# Tuning a minibinder against a bacterial ABC transporter ATPase

The starting design is an 84-residue minibinder that lays its fourth strand alongside a strand of its target, the ATPase component of a bacterial ABC-type multidrug transport system. All structures and binding effects described here come from a prediction model, and none was measured in a laboratory.

Target sequence: MHVDDLIEQMGRFHEGFDAKRAKRLAKAFDLDVKAKTGALSTGYRTICQLVLALSLDADYLLLDEPVLGLDAAHRELFYQLLMEDYLERPRTVVIATHLIEEVANLVERVTIIDEGRVLMQASADELRSSGYSVSGRAADVRAYCEGLDVLDVDELGGVAVAYLLGTPDAERLNDRLDTAPVNLQKLFVKLTEKGE

Starting design: MSKKKSKKIKVTYLGDDNKEREAIVKVVGNIFTFTFDDGTTIVAYLPDIDADDDLIVDIVEVDGLKIIPVKVAGKKKPSVVYFS

This is the structural model for those sequences.
């Protein structure tokens, strides 16, 4: 089956399918509509399916690991086109992904799930402010962390970095300790590893 | 001509109000489209299952939330779609 045959099939099968949009999106992704679907690379097979999904007029769009198997350039392009589609025709879009940093600035809400349990649910901004790191000499970092909910500690050669939930405790800080915000990808990894 | 990978499934289920309801599920490749009695539509990209699989689709409605387990016969783990 060729890509243009698949686009035609979608148009016959779904009244809400926009074949003109599908062809425009295929061109944007450099997807050859004359190619056989079986001859496409894994990445271009994914792109083909995403082009079809984006071209359907539905109230909800649910994408399970949509960028898995795409190279970095195609991941960037997909999120760019997804945002353009959302701005032109707003609808609820739900993305399940473990590659959080690429999507974090595009979404309104983030839910982190591990082993069927909701670990956190917040706006992206609230989530970024929900954790921090403390670094310094290992003894000073351990003293800071006493009694606190610590996600993890990385230690090498007498220097340590602790990752914590909440906001820095100013009463525990001193000029031997540094704090920094933690990014969402690292927060996700530490939260899901802690559930071990 | 190449054969088309598509499937249409009519699912009957009980809503929260114990009334029988229907949804139409259309599958092309990895794209699942759900159309409900109230006109609500969902498109889902589920890369691990497709129209060639032997699909079992059910709908459970709990407190206005629709839970849609999509199973492949012979596999134990379903893909599940949630929305409200």
């Amino acid at each position: 089956m060729h890509v243009d045959d698949l686009i035609e099939q979608m148009g016959r099968f779904h009244e809400g399918f926009d074949a003109k949009r599908a062809k425009r999106l295929a061109k944007a992704f450099d997807l050859d509509v004359k190619a056989k679907t079986g001859a496409l690379s894994t990445g271009y097979r994914t792109i083909c399916q995403l082009v079809l999904a984006l071209s359907l007029d539905a109230d909800y769009l649910l994408l399970d690991e949509p960028v898995l198997g795409l190279d970095a350039a195609h991941r960037e392009l997909f999120y760019q086109l997804l945002m353009e589609d959302y701005l032109e025709r707003p609808r609820t879009v739900v993305i399940a992904t473990h590659l959080i940093e690429e999507v974090a600035n595009l979404v309104e809400r983030v839910t982190i799930i591990d082993e069927g349990r909701v670990l956190m649910q917040a706006s992206a901004d609230e989530l970024r402010s929900s954790g921090y790191s403390v670094s310094g000499r290992a003894a000073d970092v351990r003293a800071y962390c006493e009694g606190l909910d610590v996600l993890d500690v990385d230690e090498l050669g007498g220097v340590a970095v602790a990752y914590l939930l909440g906001t820095p405790d100013a009463e525990r800080l001193n000029d031997r300790l540094d704090t920094a915000p933690v990014n969402l990808q690292k927060l996700f990894v530490k939260l899901t590893e802690k559930g071990e | 001509m190449s054969k088309k990978k598509s499937k249409k499934i009519k699912v009957t289920y009980l809503g929260d109000d114990n009334k029988e309801r229907e949804a139409i599920v259309k599958v092309v490749g990895n794209i699942f489209t759900f159309t409900f009695d109230d006109g609500t539509t969902i498109v889902a990209y589920l890369p691990d299952i497709d129209a060639d699989d032997d699909l079992i689709v059910d709908i459970v409605e709990v407190d206005g939330l629709k839970i849609i387990p999509v199973k492949v016969a012979g596999k134990k783990k379903p893909s599940v779609v949630y929305f409200s």

Binder Thr41, Val43 and Tyr45 form backbone hydrogen bonds with the target stretch from Asp59 to Asp64, and the latter two also reach the helix carrying target Gln49 and Ala53. Binder Ile42 lies against target Tyr60 and Leu62. Nearby, binder Lys26 and Val28 cover a patch formed by target Met10, Phe13 and His14. Each round mutates the baseline, meaning the best design so far.

## Round 1: V43I

With V43I, computed binding goes down sharply. Binder Val43 sits among target Ala53, Leu56, Ala58 and Leu61, whereas the isoleucine variant cannot be placed reliably. Isoleucine is only one carbon larger, which suggests that this hydrophobic pocket has little spare room.

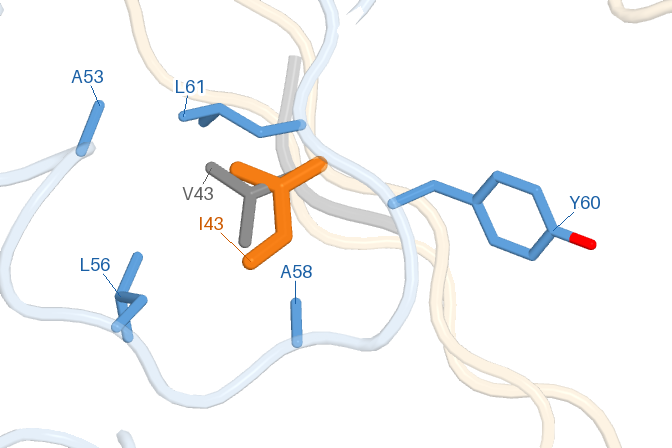
V43I is laid onto the earlier pose near target Ala53, Leu56 and Leu61, with the old side chain gray, the new one orange and target residues blue. Only one of the repeated predictions is pictured each time, with dashes for its possible hydrogen bonds; the discussion ignores those that don't recur across predictions.

## Round 2: K8Y + I42M + A44R + V81I

K8Y + I42M + A44R + V81I leaves computed binding about level, so the baseline stays. In a shifted pose, binder Arg44 forms a salt bridge with target Asp64, and binder Ile81 trades target Leu62 for Thr97, Ile100 and Phe188. Binder Met42 keeps its predecessor's partners, and Tyr8 makes no lasting contact. Losses at binder Ser6, Asn30 and Thr40 may offset the gains.

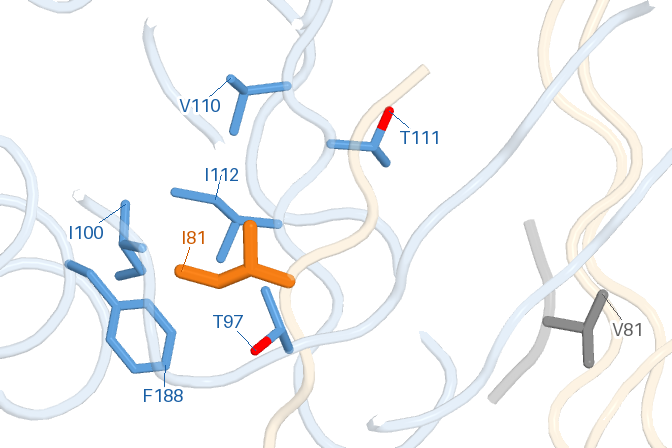
V81I appears near target Thr97, Ile100 and Phe188, with the old binder laid onto the new pose.

## Round 3: K26L + V28L

Computed binding is essentially unchanged by K26L + V28L, and neither mutation is kept. The pose shifts as binder position 26 loses its hydrogen bond to the backbone of target Phe13, while binder Leu28 retains only target Met10. These contacts with Phe13 therefore seem dispensable in this design.

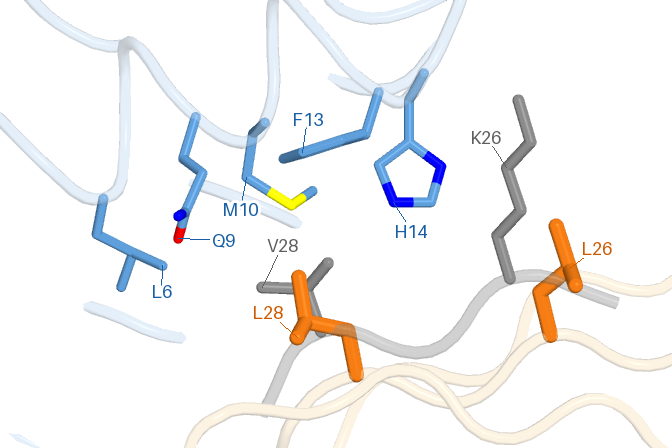
K26L and V28L are shown beside target Met10, Phe13 and His14.

## Round 4: T41H + I42W

T41H + I42W sends computed binding far down. Binder Thr41 hydrogen-bonds to target Asp59 in the baseline, and binder Ile42 rests on target Tyr60 and Leu62. The variant has no dependable pose. Two bulky rings may obstruct the strand pairing, though their effects cannot be separated.

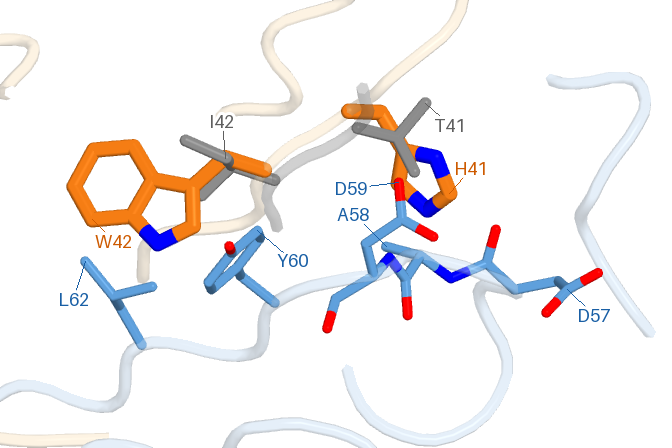
T41H and I42W are overlaid on the earlier pose near target Asp59, Tyr60 and Leu62.

## Round 5: Y45F + D48S + L65I + P69G

Under Y45F + D48S + L65I + P69G, computed binding goes down. Binder Phe45 preserves the backbone pairing but exchanges target Leu50 for Thr46, and binder Ser84 loses its hydrogen bond to target Tyr60. The missing hydroxyl could matter. So could the other mutations, which make no stable target contact but might alter the binder's fold.

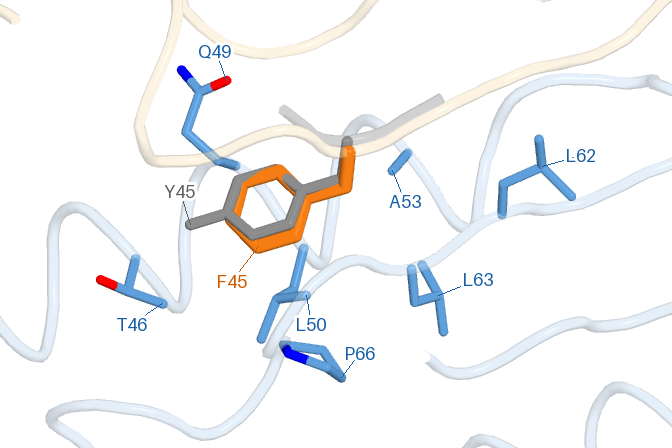
Y45F is shown among target Thr46, Gln49, Leu50 and Pro66.

## Round 6: V28D + T41I + A44V + Y45F

V28D + T41I + A44V + Y45F lowers computed binding. The binder adopts a different pose in which its Asp28 and Ile41 disengage, its Val44 meets target Leu62 and Val94, and its Phe45 moves to target Thr111, Val118 and Gln121. Plausible causes are a charge facing the greasy target Met10 and Phe13, and the loss of a hydroxyl beside target Asp59.

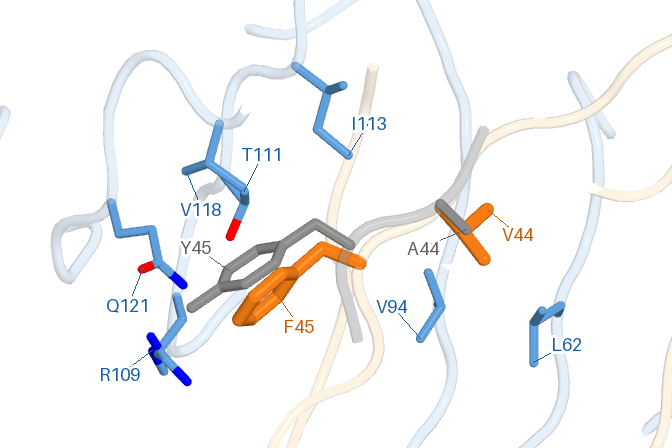
Y45F and A44V appear near target Leu62, Val94, Thr111 and Val118, with the old binder laid onto the new pose.

## Round 7: S2A + S6T + K26E + Y45F

Computed binding falls steeply with S2A + S6T + K26E + Y45F, and no trustworthy pose emerges. In the baseline, binder Ser6 and Lys26 both touch target Phe13. Glutamate cannot donate lysine's hydrogen bond, but neither can the leucine tolerated in round 3, so charge reversal is a likelier problem. Y45F appears in a third losing combination without having been isolated.

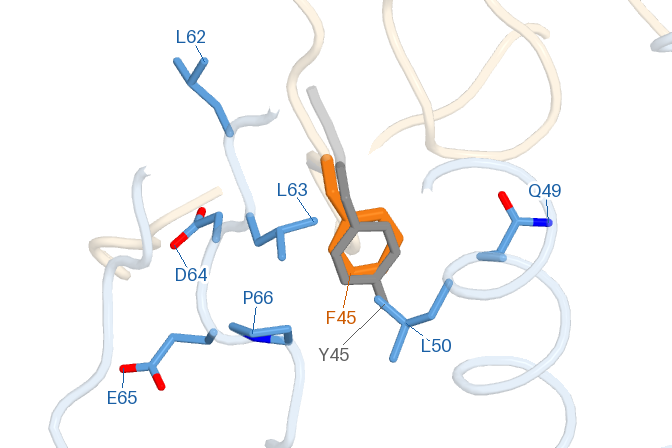
Y45F is overlaid on the earlier pose near target Gln49, Leu50 and Pro66.

## Round 8: S2Y + K3V + V27F + T41N

S2Y + K3V + V27F + T41N brings computed binding down. Binder Val3 gains contacts with target Met1, Leu6 and Thr37, while binder positions 2 and 27 stay marginal. Binder Asn41 keeps the backbone pairing but loses threonine's side-chain bond to the side chain of target Asp59, which may outweigh the new packing.

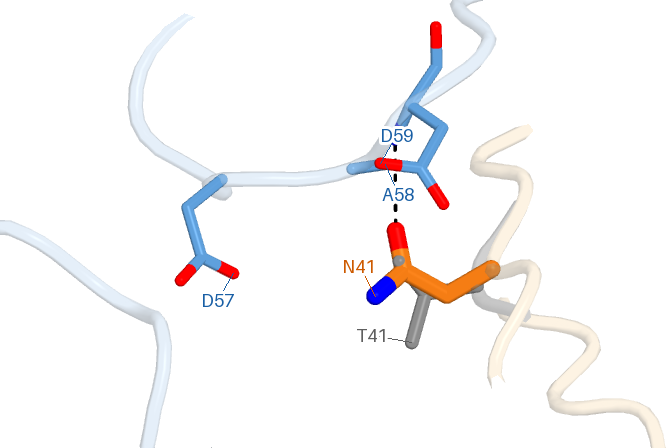
T41N is shown beside target Asp57, Ala58 and Asp59.

## Round 9: V28L + V43F

With V28L + V43F, computed binding goes down by a large margin. The model finds no convincing placement for the binder. Since V28L is tolerated alongside K26L in round 3, suspicion falls on binder Phe43, whose ring is probably too big for the pocket between target Ala53 and Leu61.

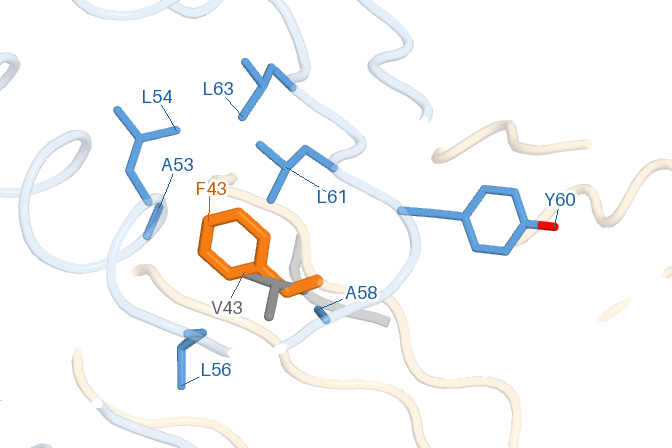
V43F is shown among target Ala53, Leu56, Ala58 and Leu61.

## Round 10: I42K + F83Y

I42K + F83Y drives computed binding far down and leaves the pose uncertain. Binder Phe83 only grazes target Tyr60 in the baseline, whereas binder Ile42 sits against both target Tyr60 and Leu62. Placing a charge on that hydrophobic surface is the more likely cause.

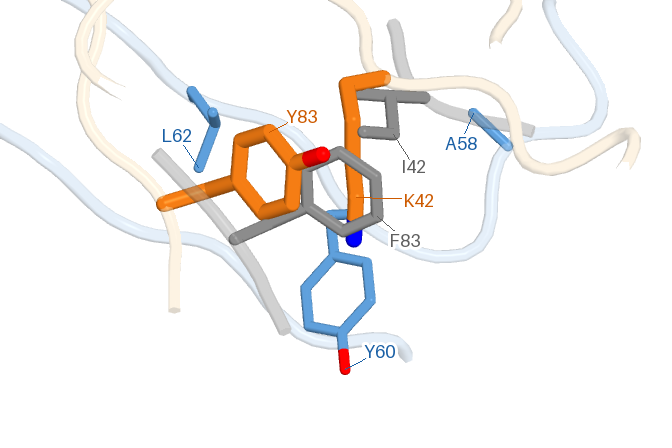
I42K and F83Y are shown near target Ala58, Tyr60 and Leu62.

## Round 11: K4Y + K8M + V43F + S84V

A large drop in computed binding follows K4Y + K8M + V43F + S84V. In the baseline, binder Lys4 touches target Met1 and binder Ser84 bonds to target Tyr60, but the variant's pose is too uncertain to compare. V43F is shared with round 9, again suggesting an overfilled pocket.

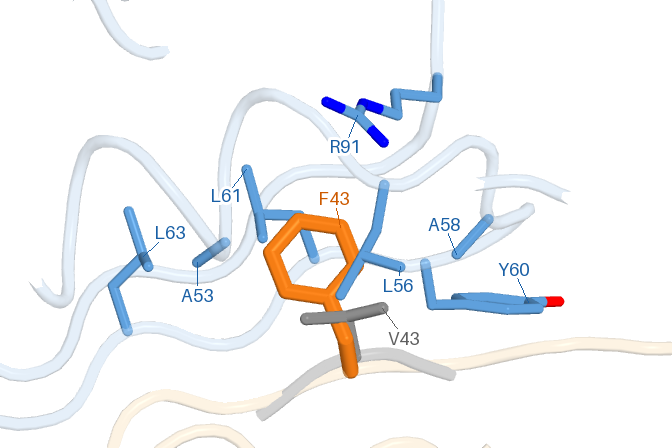
V43F is overlaid on the earlier pose near target Ala53, Leu56 and Leu61.

## Round 12: S6I + G29D

With S6I + G29D, computed binding goes up, and this becomes the baseline. Binder Gly29 hardly reaches target Gln49, but Asp29 accepts a hydrogen bond from it. Binder position 6 leaves target Phe13. As the pose shifts, binder Lys4, Ala44 and Val62 gain contacts with target Gln9, Leu62 and Gln121 respectively, while binder Val81 and Ser84 lose their earlier partners. The aspartate's bond is a plausible explanation, although neither mutation is tested alone.

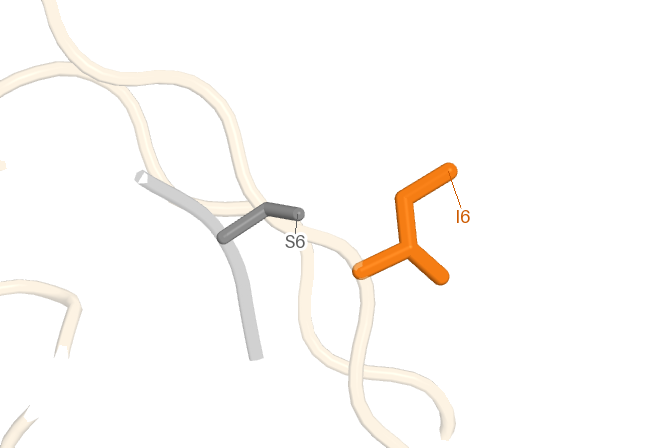
S6I is shown with the old binder laid onto the new pose and no target residue near enough to draw.

## Round 13: I9L + I31V + V62K + S84I

I9L + I31V + V62K + S84I raises computed binding, and all four are carried forward. The pose shifts, and binder position 84 swaps backbone bonds with target Glu108 and Arg109 for packing against target Tyr60, an aromatic surface that suits isoleucine. Binder Val31 keeps target Gln49 and Ala53 but releases Leu52, and binder Ile42 picks up target Leu62. Binder Leu9 and Lys62 make no lasting contact. Better hydrophobic cover of the target strand may explain the gain.

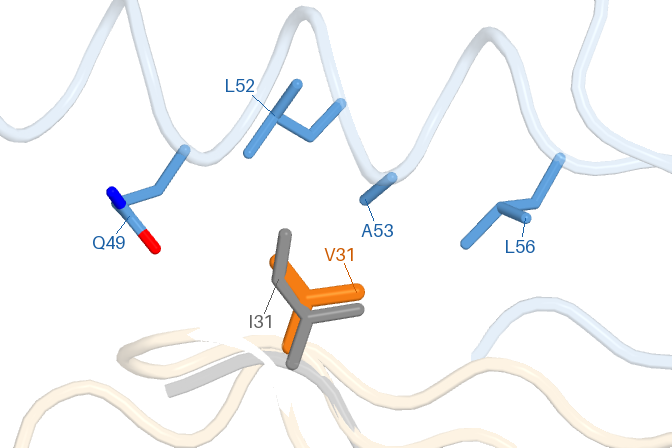
I31V is shown beside target Gln49, Leu52 and Ala53.

## Round 14: Y82I

Computed binding goes up with Y82I, which joins the baseline. Both side chains at binder position 82 rest on target Leu62. The only new interaction puts binder Asp48 near the like-charged target Asp64, so the contacts do not explain the gain. Isoleucine's preference for strands might help.

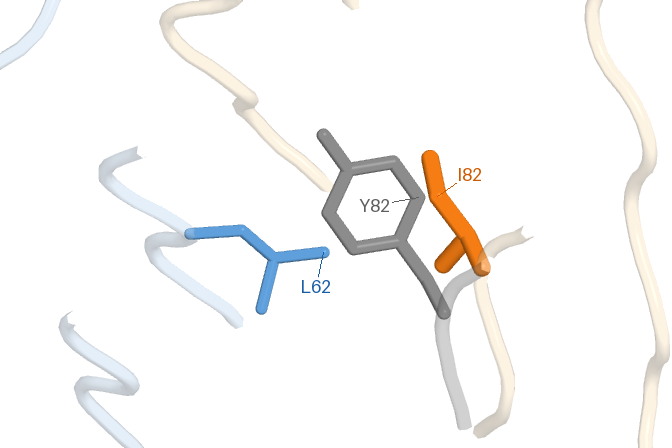
Y82I is shown against target Leu62.

## Round 15: V43T

V43T takes computed binding down sharply. The pose shifts, and binder Thr43 loses both the pocket and the backbone pairing, merely brushing target Ala96 and Ile113. Threonine has nearly valine's shape, so the likely cost is burying a hydroxyl among nonpolar side chains.

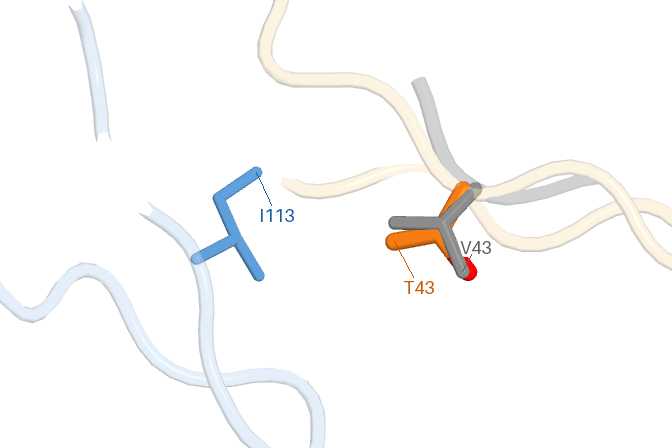
V43T appears near target Ile113, with the old binder laid onto the new pose.

## Round 16: K26R + V43W

After K26R + V43W, computed binding is far lower, and the binder has no credible placement. Arginine preserves the charge at binder position 26 and could still donate a bond to target Phe13. Tryptophan is the stronger suspect, given how poorly the valine's pocket takes smaller additions.

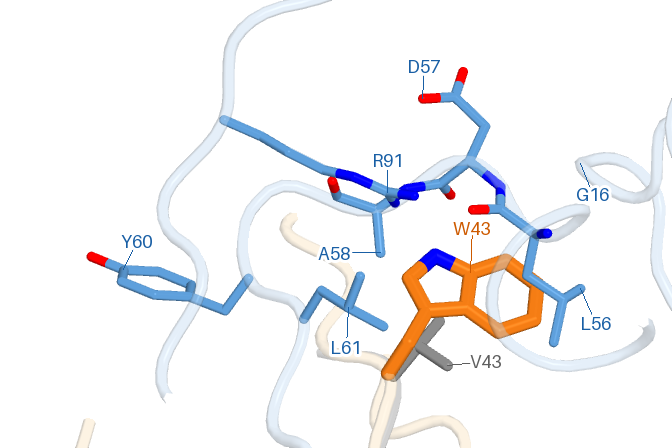
V43W is overlaid on the earlier pose near target Leu56, Ala58 and Leu61.

## Round 17: V43L + I84L

V43L + I84L moves computed binding down. Binder Leu43 keeps the backbone pairing and most of the pocket but loses target Ala58, while binder Leu84 stays on target Tyr60. Binder Lys8 gains target Phe13, but binder Ala44 and Ile82 both leave target Leu62. Leucine may fit the pocket only by disturbing its neighbors.

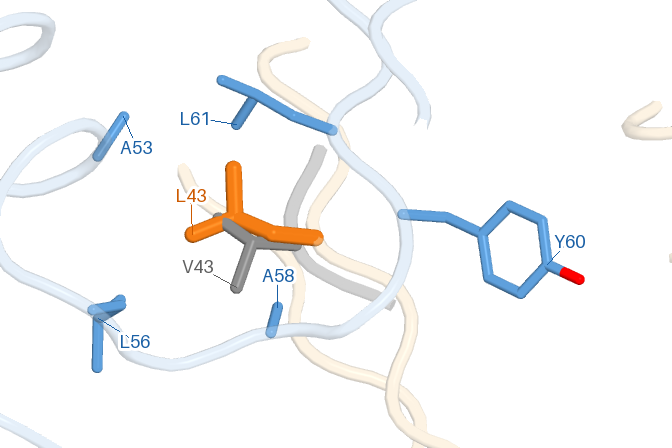
V43L is shown among target Ala53, Leu56, Ala58 and Leu61.

## Round 18: K7V + K26L + V28L + T33H

Computed binding goes far down with K7V + K26L + V28L + T33H. Binder positions 7, 26 and 28 all lose touch with target Phe13, and binder position 33 moves from target His14 to Leu56 and the backbone of Asp57. The two leucines are neutral together in round 3, so the bulkier histidine may be responsible, though K7V or the changed baseline could also matter.

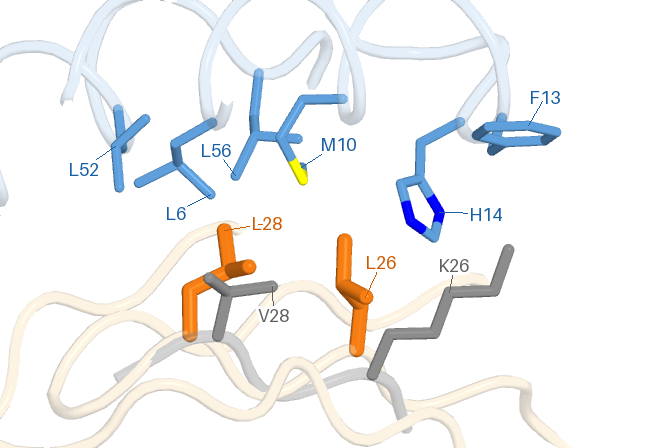
K26L and V28L are shown near target Met10, Phe13, His14 and Leu52.

## What the target wants from a binder

The best design comes from round 14 and carries S6I + I9L + G29D + I31V + V62K + Y82I + S84I. Its computed binding is far above the starting design's, and its interface is predicted with confidence.

Final design: MSKKKIKKLKVTYLGDDNKEREAIVKVVDNVFTFTFDDGTTIVAYLPDIDADDDLIVDIVEKDGLKIIPVKVAGKKKPSVVIFI

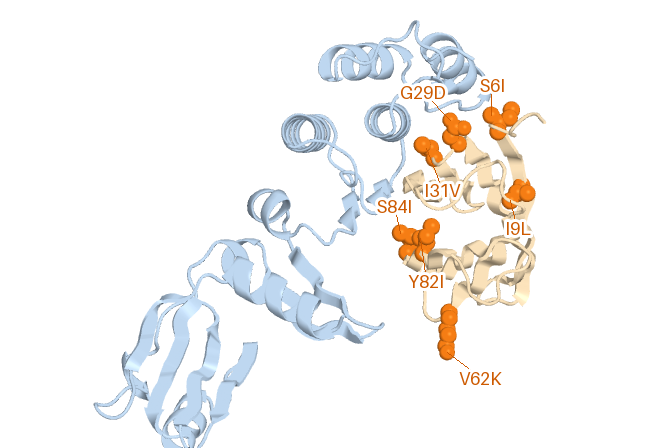
The whole final complex is shown with the target pale blue, the binder pale orange and side chains that differ from the start as orange spheres.

The predictions favor a binder strand paired with target Asp59 through Asp64. Its most demanding position is binder Val43, where a small, nonpolar side chain does best: every variant with a larger or more polar residue there loses computed binding. On less direct evidence, they also favor binder Thr41 bonding to target Asp59, a moderately sized hydrophobic residue at binder position 42, and tyrosine at binder position 45.

Around that strand, the favored design sets binder Ile82 and Ile84 against target Leu62 and Tyr60, and offers target Gln49 a hydrogen-bond acceptor in binder Asp29, with Val31 alongside. Of these changes, only Y82I is shown to help alone. Binder Lys26, Val28 and Thr33 cover the patch around target Phe13 and His14.

The predictions argue most clearly against altering binder Val43. Combined mutations also caution against bulky rings at binder positions 33, 41 and 42, lysine at 42, and acidic side chains at 26 or 28.